How can a small helical protein grip a surface where greasy side chains lie among charged ones? The target, the small subunit of exodeoxyribonuclease 7 from Bifidobacteriaceae, poses this problem: its helices display tryptophan, methionine, leucine and valine alongside glutamate, aspartate and arginine. The structures and binding effects described here are all model predictions, and experiments might show something different.

Target sequence: MTNETTPASSLTDKEREAIAQMPYEEARDQLIQAVQALEAGGLNLDQSMRQWELGEALAKRAQSLLSEVRDKLDAAQAEQATAANTAGTQDNLA

Starting minibinder, 91 residues: SSATRAYLEGLSRPEAIRVLTRHGIRMFFAEAEEILEESDDPEIRRQVREALAEVRAKLRAGDASDTELLAFAGPSVRRLIRLRRRLRAQQ

Folding the sequences together gives this model.
């Protein structure tokens, strides 16, 4: 078979679910592969759109995982800053 | 976790997101050009020009991150692909 007549290029629900469960390193590596495929050229528009949609979903997955880590680090830093400020002002007590 | 370590190690691929966004925008303008070359239908040309105006306004504002631009470009490209497929089905 050589002619796929998929409707407007988009990811299947199965592909979306697989990406949603993907660990960071795999999502990053597959994102790079999608970008490399687009940069290599030679894709028709439907093929380019599919690679682009894969890259978009992979980028969102990677960003979501990084945002989760960043939120935890920000919360820990805010607690440390509050503790340091409290320790620095405790000497004001008579 | 491996996501925590990657975050702390300075995360080597924001360039990939930037490149992907650039390709999305390039695909949008290429598709718009092809539709305008293939069709004299005033309604189709109006829809393409409306889409062009929206994308140009988003780019001109200059305050969107690459991730926000990426999320914006996908629907815009899909809109033009559907329009072009309608043109070909009518021929």
């Amino acid at each position: 078979m050589t002619n796929e007549t998929t409707p407007a290029s988009s990811l299947t629900d199965k592909e979306r679910e697989a990406i949603a469960q993907m660990p960071y390193e795999e999502a990053r590596d597959q994102l790079i592969q999608a970008v490399q495929a687009l940069e290599a050229g030679g894709l028709n528009l439907d093929q380019s759109m599919r690679q682009w949609e894969l890259g978009e979903a992979l980028a969102k997955r990677a960003q979501s995982l990084l945002s989760e880590v960043r939120d935890k680090l920000d919360a820990a830093q805010a607690e440390q800053a509050t503790a340091a400020n409290t320790a620095g002002t405790q000497d004001n007590l008579a | 976790s491996s996501a925590t370590r990657a975050y702390l190690e300075g995360l080597s691929r924001p360039e990939a997101i930037r490149v992907l966004t650039r390709h999305g925008i390039r695909m949008f303008f290429a598709e718009a050009e092809e539709i305008l070359e293939e069709s004299d239908d005033p309604e189709i040309r109006r829809q393409v020009r409306e889409a062009l105006a929206e994308v140009r306004a988003k780019l001109r504002a200059g305050d969107a991150s690459d991730t926000e631009l990426l999320a914006f470009a996908g629907p815009s490209v899909r809109r033009l692909i559907r329009l072009r497929r309608r043109l070909r089905a009518q021929q």

Each step makes one substitution in the binder and compares the variant with the parent, the best design so far.

## Step 1: Leu20

What does changing leucine 20 to phenylalanine do? The variant ranks worse and is set aside. In the binder's first helix, Leu20 rests against the target's Trp52 and Gly55 and makes a backbone hydrogen bond to Trp52. With phenylalanine, the complex cannot be modelled reliably. Glycine leaves a shallow hollow on a helix, which may be too tight here for a rigid ring.

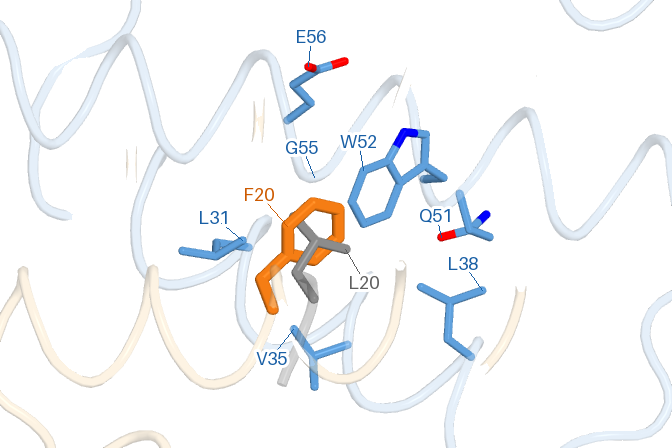
Leucine 20 to phenylalanine, with the old side chain gray, the new one orange and target residues, including Val35, Trp52 and Gly55, blue. The close-ups each come from a single predicted structure, whose polar contacts are dashed; some don't hold up in repeat predictions, and the text doesn't count them.

## Step 2: His23

How does histidine 23 to threonine fare? It is predicted to weaken binding, so histidine stays. His23, in the first helix, lies against the target's Leu38, whereas the variant's placement is uncertain. A short, branched threonine may fail to reach that leucine.

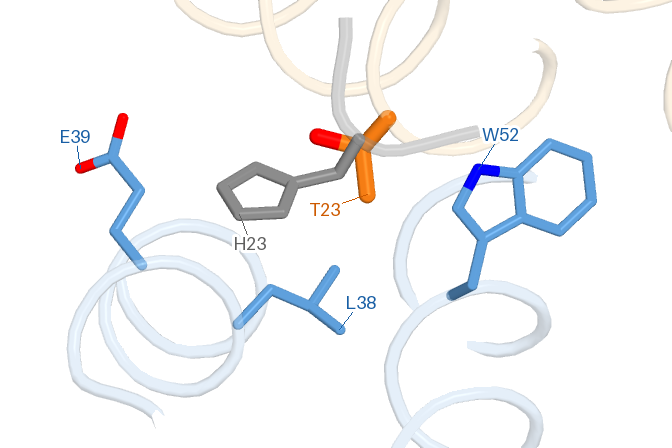
Histidine 23 to threonine, beside target Leu38, Glu39 and Trp52.

## Step 3: Leu70

What follows from leucine 70 to valine, in the binder's third helix? The predicted effect is neutral, and the parent is kept. Both side chains touch the target's Trp52 and Glu56, so the smaller one seems sufficient. Elsewhere, binder Thr4 and Tyr7 lose contact with target Val69, and binder Ala6 with target Tyr24, at no evident cost.

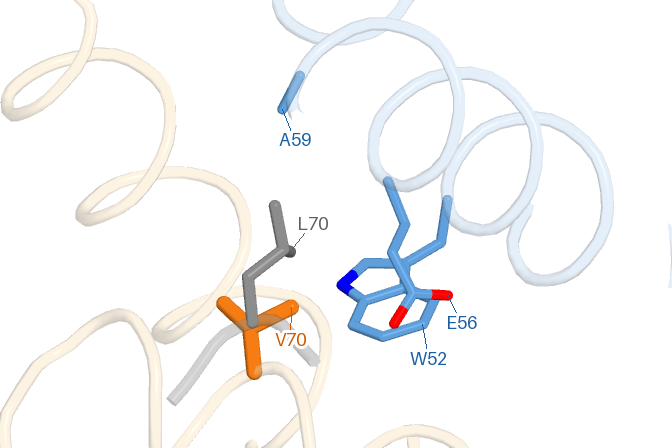
Leucine 70 to valine, with target Trp52, Glu56 and Ala59.

## Step 4: Arg78

What happens on changing arginine 78 to serine? The ranking is about the same, and arginine is retained. From the third helix, Arg78 forms a salt bridge with the target's Glu53, which serine only grazes. Binder Thr4 also leaves target Val69. The bridge seems to add little, as is common for charge pairs that compete with water.

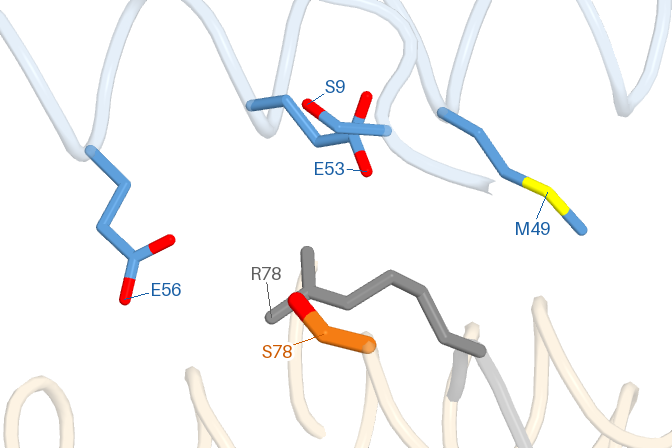
Arginine 78 to serine, near target Met49, Glu53 and Glu56.

## Step 5: Gly74

Where does glycine 74 to tryptophan rank? It ranks worse and is dropped. Gly74, in the third helix, just brushes the target's Trp52, and the variant has no dependable binding arrangement. A large ring may crowd a place where the helices need to approach closely.

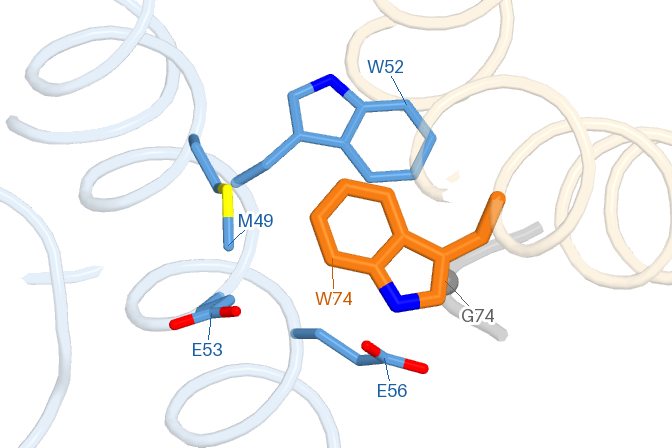
Glycine 74 to tryptophan, with target Met49, Trp52, Glu53 and Glu56.

## Step 6: Gly24

What comes of glycine 24 to phenylalanine? The predicted effect is negative, so the parent stands. This first-helix glycine also lies at the edge of the target's Trp52. The variant's structure is too uncertain to read contacts from, but there may be no room for a ring.

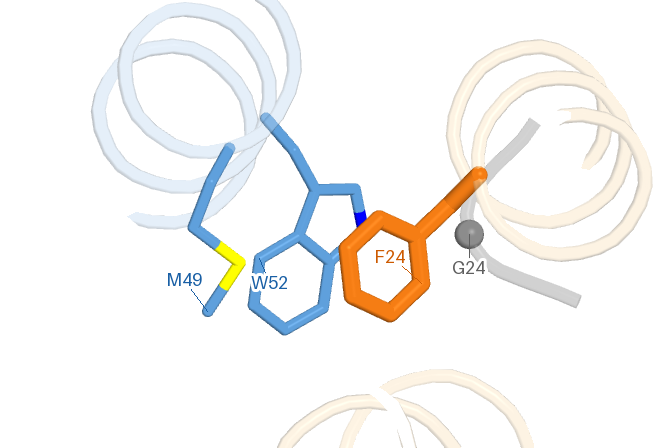
Glycine 24 to phenylalanine, beside target Met49 and Trp52.

## Step 7: Arg78

How does arginine 78 to asparagine compare? It ranks worse and is not kept. The parent's salt bridge to target Glu53 gives way to an unreliable model of the complex. Since serine gives up that bridge without penalty, its loss alone cannot explain this result.

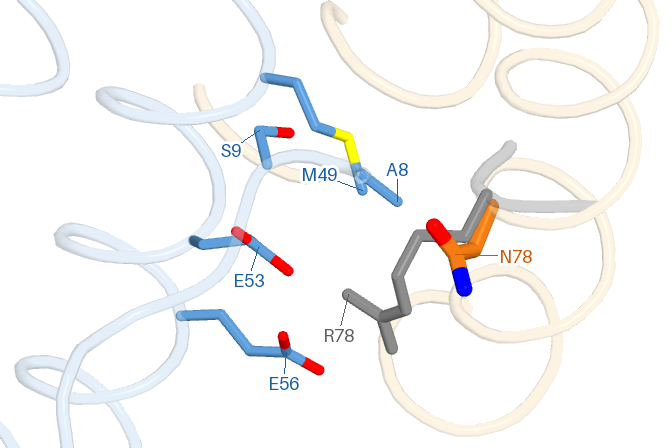
Arginine 78 to asparagine, overlaid on the parent's pose near target Met49, Glu53 and Glu56.

## Step 8: Leu70

What is the effect of leucine 70 to tyrosine? Binding is predicted to weaken, and leucine remains. Leucine sits against the target's Trp52 and Glu56, while the tyrosine variant cannot be placed with confidence. Given that valine is tolerated, this spot may prefer a compact aliphatic group to a long ring with a polar tip.

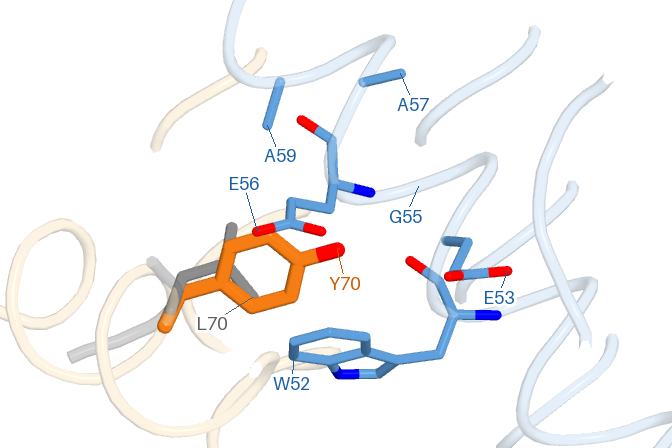
Leucine 70 to tyrosine, overlaid on the parent's pose beside target Trp52, Glu56 and Ala59.

## Step 9: Arg78

What about arginine 78 to isoleucine? The predicted effect is negative, and the parent is unchanged. Isoleucine has no charge to pair with target Glu53, and no trustworthy arrangement emerges. The contacts do not reveal why serine is tolerated when asparagine and isoleucine are not.

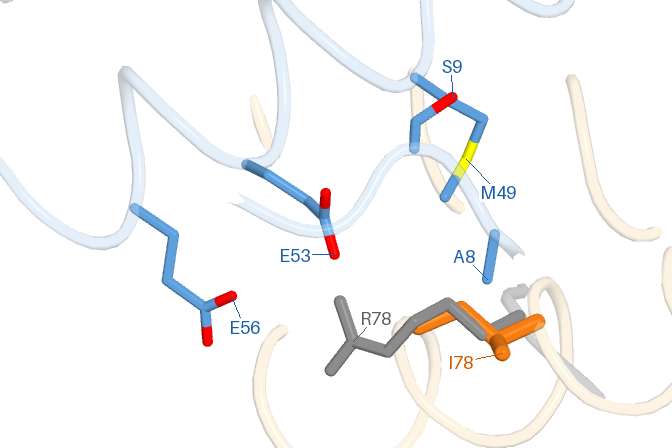
Arginine 78 to isoleucine, with target Ser9, Met49, Glu53 and Glu56.

## Step 10: Leu20

How does the design respond to leucine 20 to alanine? It ranks worse, so leucine stays. The variant's position on the target is unresolved, and a methyl group probably cannot fill the space leucine occupies against target Trp52 and Gly55. Together with phenylalanine, this suggests a narrow preference in size and shape.

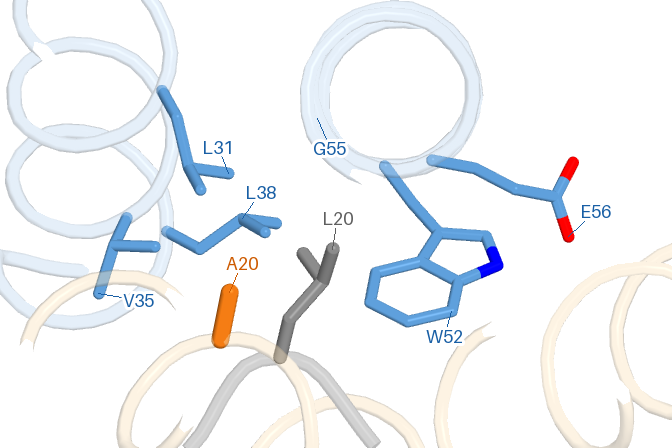
Leucine 20 to alanine, among target Val35, Leu38, Trp52 and Gly55.

## Step 11: Ala73

What does changing alanine 73 to isoleucine do? The variant ranks far better and becomes the parent. Both residues meet the target's Trp52 from the third helix, but isoleucine offers more hydrocarbon and plausibly shields more of the broad indole ring from water. The gain comes even though binder Thr4 and Tyr7 lose target Val69 and binder Ala6 loses target Tyr24, again suggesting that those contacts are dispensable.

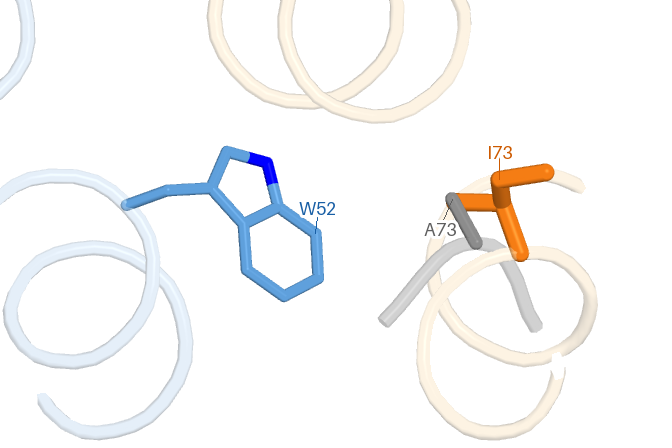
Alanine 73 to isoleucine, beside target Trp52.

## Step 12: Leu20

How does leucine 20 to tyrosine fare in this parent? The predicted effect is strongly negative, and the substitution is discarded. Leucine still nestles against target Trp52 and Gly55 with its backbone hydrogen bond, whereas tyrosine yields no reliable complex. The ring probably fits poorly, and burying its hydroxyl could add a cost.

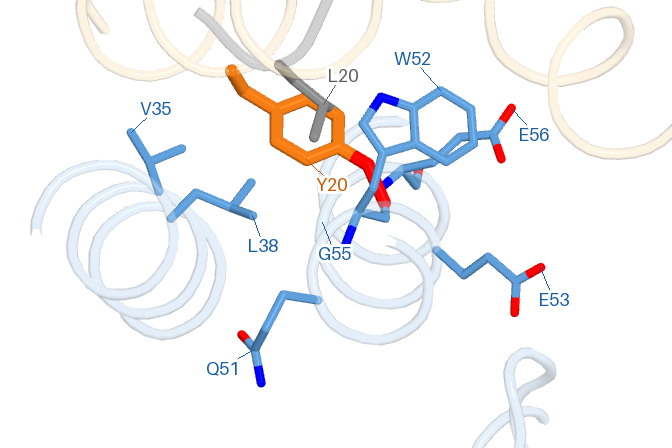
Leucine 20 to tyrosine, among target Val35, Leu38, Trp52 and Gly55.

## Step 13: Val77

What follows from valine 77 to phenylalanine? It is predicted to weaken binding, so valine is kept. In the third helix, Val77 only skims the target's Met49 and Trp52. Phenylalanine presses against both, but binder Met27 loses its own contact with Met49. The ring may be gaining its place at a neighbour's expense.

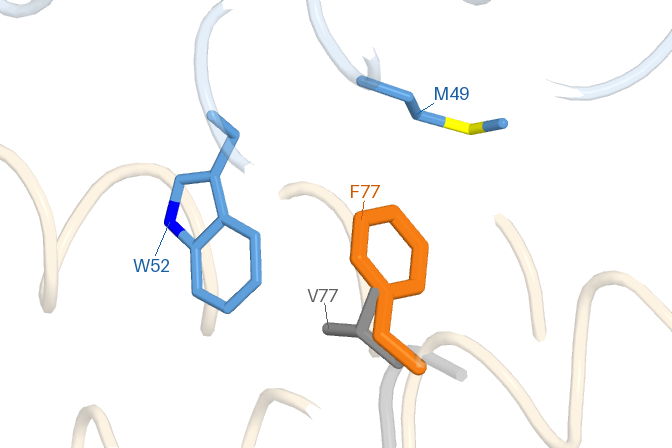
Valine 77 to phenylalanine, with target Met49 and Trp52.

## Step 14: Arg13

Where does arginine 13 to valine rank? It ranks better and is carried forward with Ile73. In the parent, this first-helix arginine makes only glancing contact with the target's Tyr24, Gln63 and Leu66. Valine settles against target Tyr24 and Arg28. A compact nonpolar group may suit the tyrosine ring and the arginine's hydrocarbon stem, and it avoids putting another positive charge near Arg28.

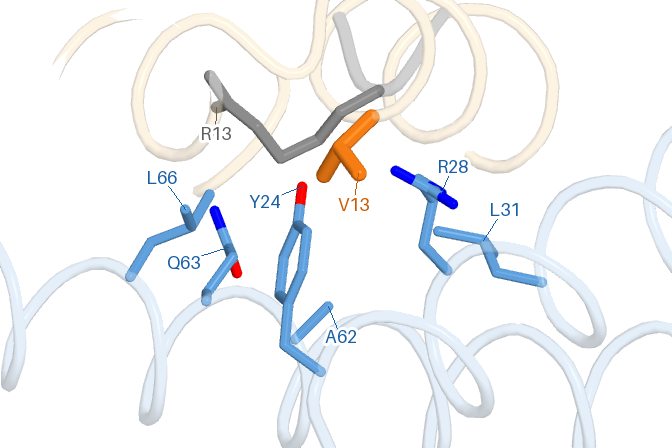
Arginine 13 to valine, near target Tyr24, Arg28, Gln63 and Leu66.

## Step 15: Tyr7

What comes of tyrosine 7 to leucine? Predicted binding is essentially unchanged, and tyrosine stays. Although Tyr7, early in the first helix, touches the target in the starting design, it has no lasting contact in this parent, and leucine makes none either. A salt bridge between binder Arg22 and target Glu39 disappears without apparent penalty.

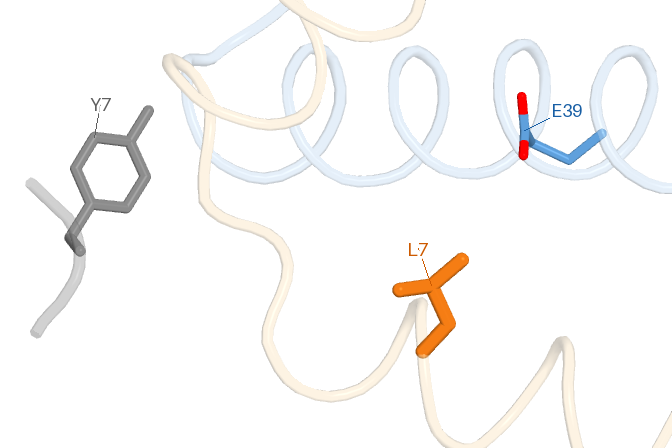
Tyrosine 7 to leucine, with the parent overlaid on the variant's pose and target Glu39 drawn.

## Step 16: Met27

How does methionine 27 to leucine compare? The predicted effect is positive, and Leu27 joins Val13 and Ile73 in the parent. Both side chains reach from the first helix to the target's Ser48, Met49 and Trp52, so the contacts alone do not explain the gain. Leucine is less flexible and may give up less freedom on settling into the same space.

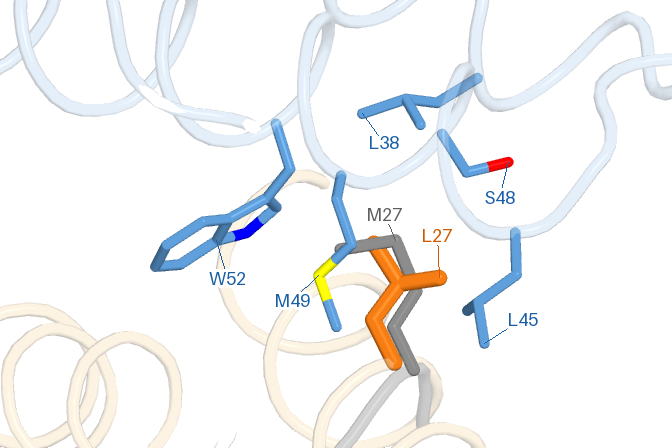
Methionine 27 to leucine, beside target Ser48, Met49 and Trp52.

## Step 17: Leu20

What happens on changing leucine 20 to tryptophan? The variant ranks far worse and is set aside. Leucine touches the target's Val35, Trp52 and Gly55. Tryptophan keeps these partners, adds target Leu38 and Glu56, and hydrogen bonds to the backbone of Trp52. Wider contact need not mean better fit: as with the other aromatic residues here, its bulk may keep the helices from seating well.

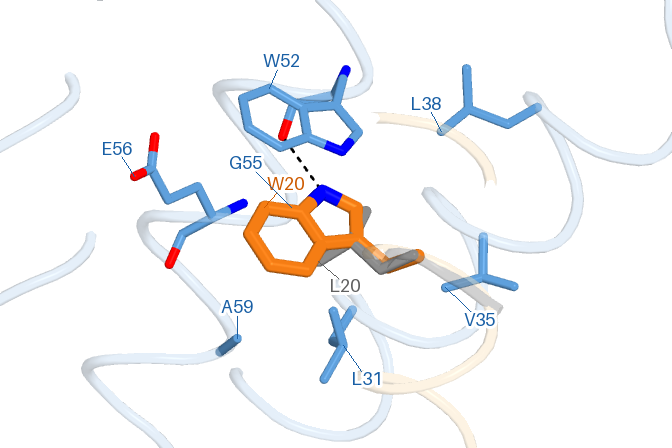
Leucine 20 to tryptophan, among target Val35, Leu38, Trp52, Gly55 and Glu56.

## Step 18: Glu9

What is the effect of glutamate 9 to glycine? The variant ranks about level with the parent, which is retained. Neither residue at this first-helix position engages the target consistently. Glycine generally destabilizes helices, but any such cost does not show here.

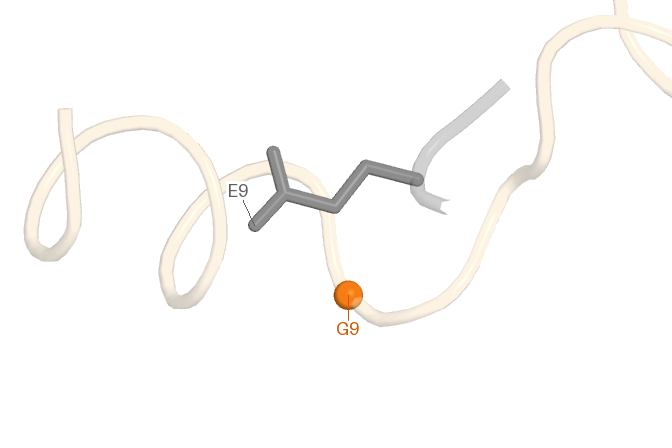
Glutamate 9 to glycine, with the parent overlaid on the variant's pose and no target residue near enough to draw.

## Step 19: Gly74

How does glycine 74 to lysine fare? It is predicted to weaken binding, so glycine remains. Glycine scarcely meets the target's Trp52 and Glu56, while lysine lies along both and forms a salt bridge with Glu56. Binder Glu31 gains contact with target Leu45 and binder Leu70 with Glu56, but binder Arg78 loses its bridge to Glu56. Lysine may merely trade one charge pair for another while, like tryptophan, crowding a close approach.

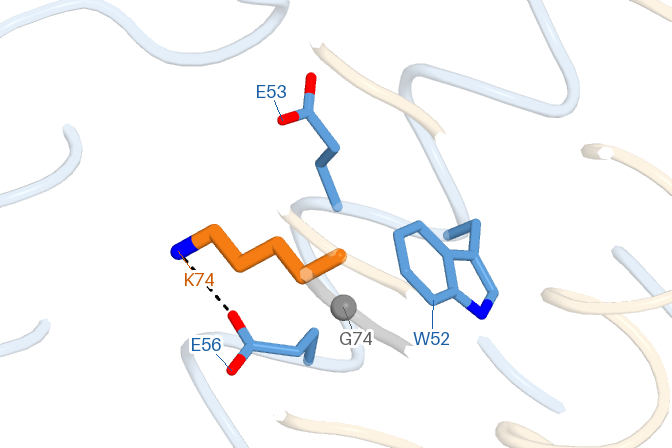
Glycine 74 to lysine, with target Trp52, Glu53 and Glu56.

## What this target wants

The best design overall comes from step 16 and ranks far better than the start. It combines alanine 73 to isoleucine, arginine 13 to valine and methionine 27 to leucine.

Final sequence: SSATRAYLEGLSVPEAIRVLTRHGIRLFFAEAEEILEESDDPEIRRQVREALAEVRAKLRAGDASDTELLAFIGPSVRRLIRLRRRLRAQQ

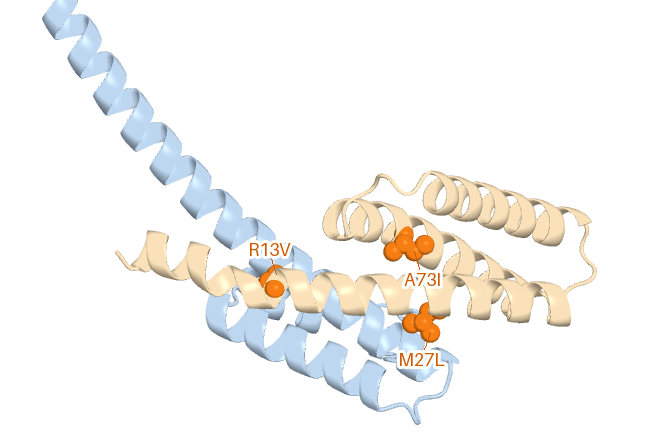
The whole final complex, with the target pale blue, the binder pale orange and side chains that differ from the start as orange spheres.

The predictions favor surrounding the target's Trp52 with medium-sized aliphatic side chains from the binder's first and third helices: Leu20, Leu27, Leu70, Ile73 and Val77. Isoleucine at 73 brings the largest predicted gain. Position 20, facing target Val35 and Gly55 as well, prefers leucine to alanine and to every aromatic residue tried, while position 70 also accepts valine. Binder Leu27, Val77 and Ile81 cover the target's Met49. Farther along, the predictions favor valine at binder position 13, against target Tyr24 and Arg28, and histidine over threonine at 23, where it touches target Leu38 and hydrogen bonds to Glu39.

Charge pairs border this core, with binder Arg78 bridging to target Glu53 and Glu56, and binder Arg84 to target Asp46. Their value is less clear: Arg84 is untested, and in the starting design position 78 tolerates serine, though not asparagine or isoleucine. Binder positions 7 and 9 appear to matter little.

The predictions argue against the aromatic rings tried at binder positions 20, 24, 70, 74 and 77, and for keeping glycine at 24 and 74. They favor a snug nonpolar fit over added bulk or an extra salt bridge that displaces a neighbour's contact.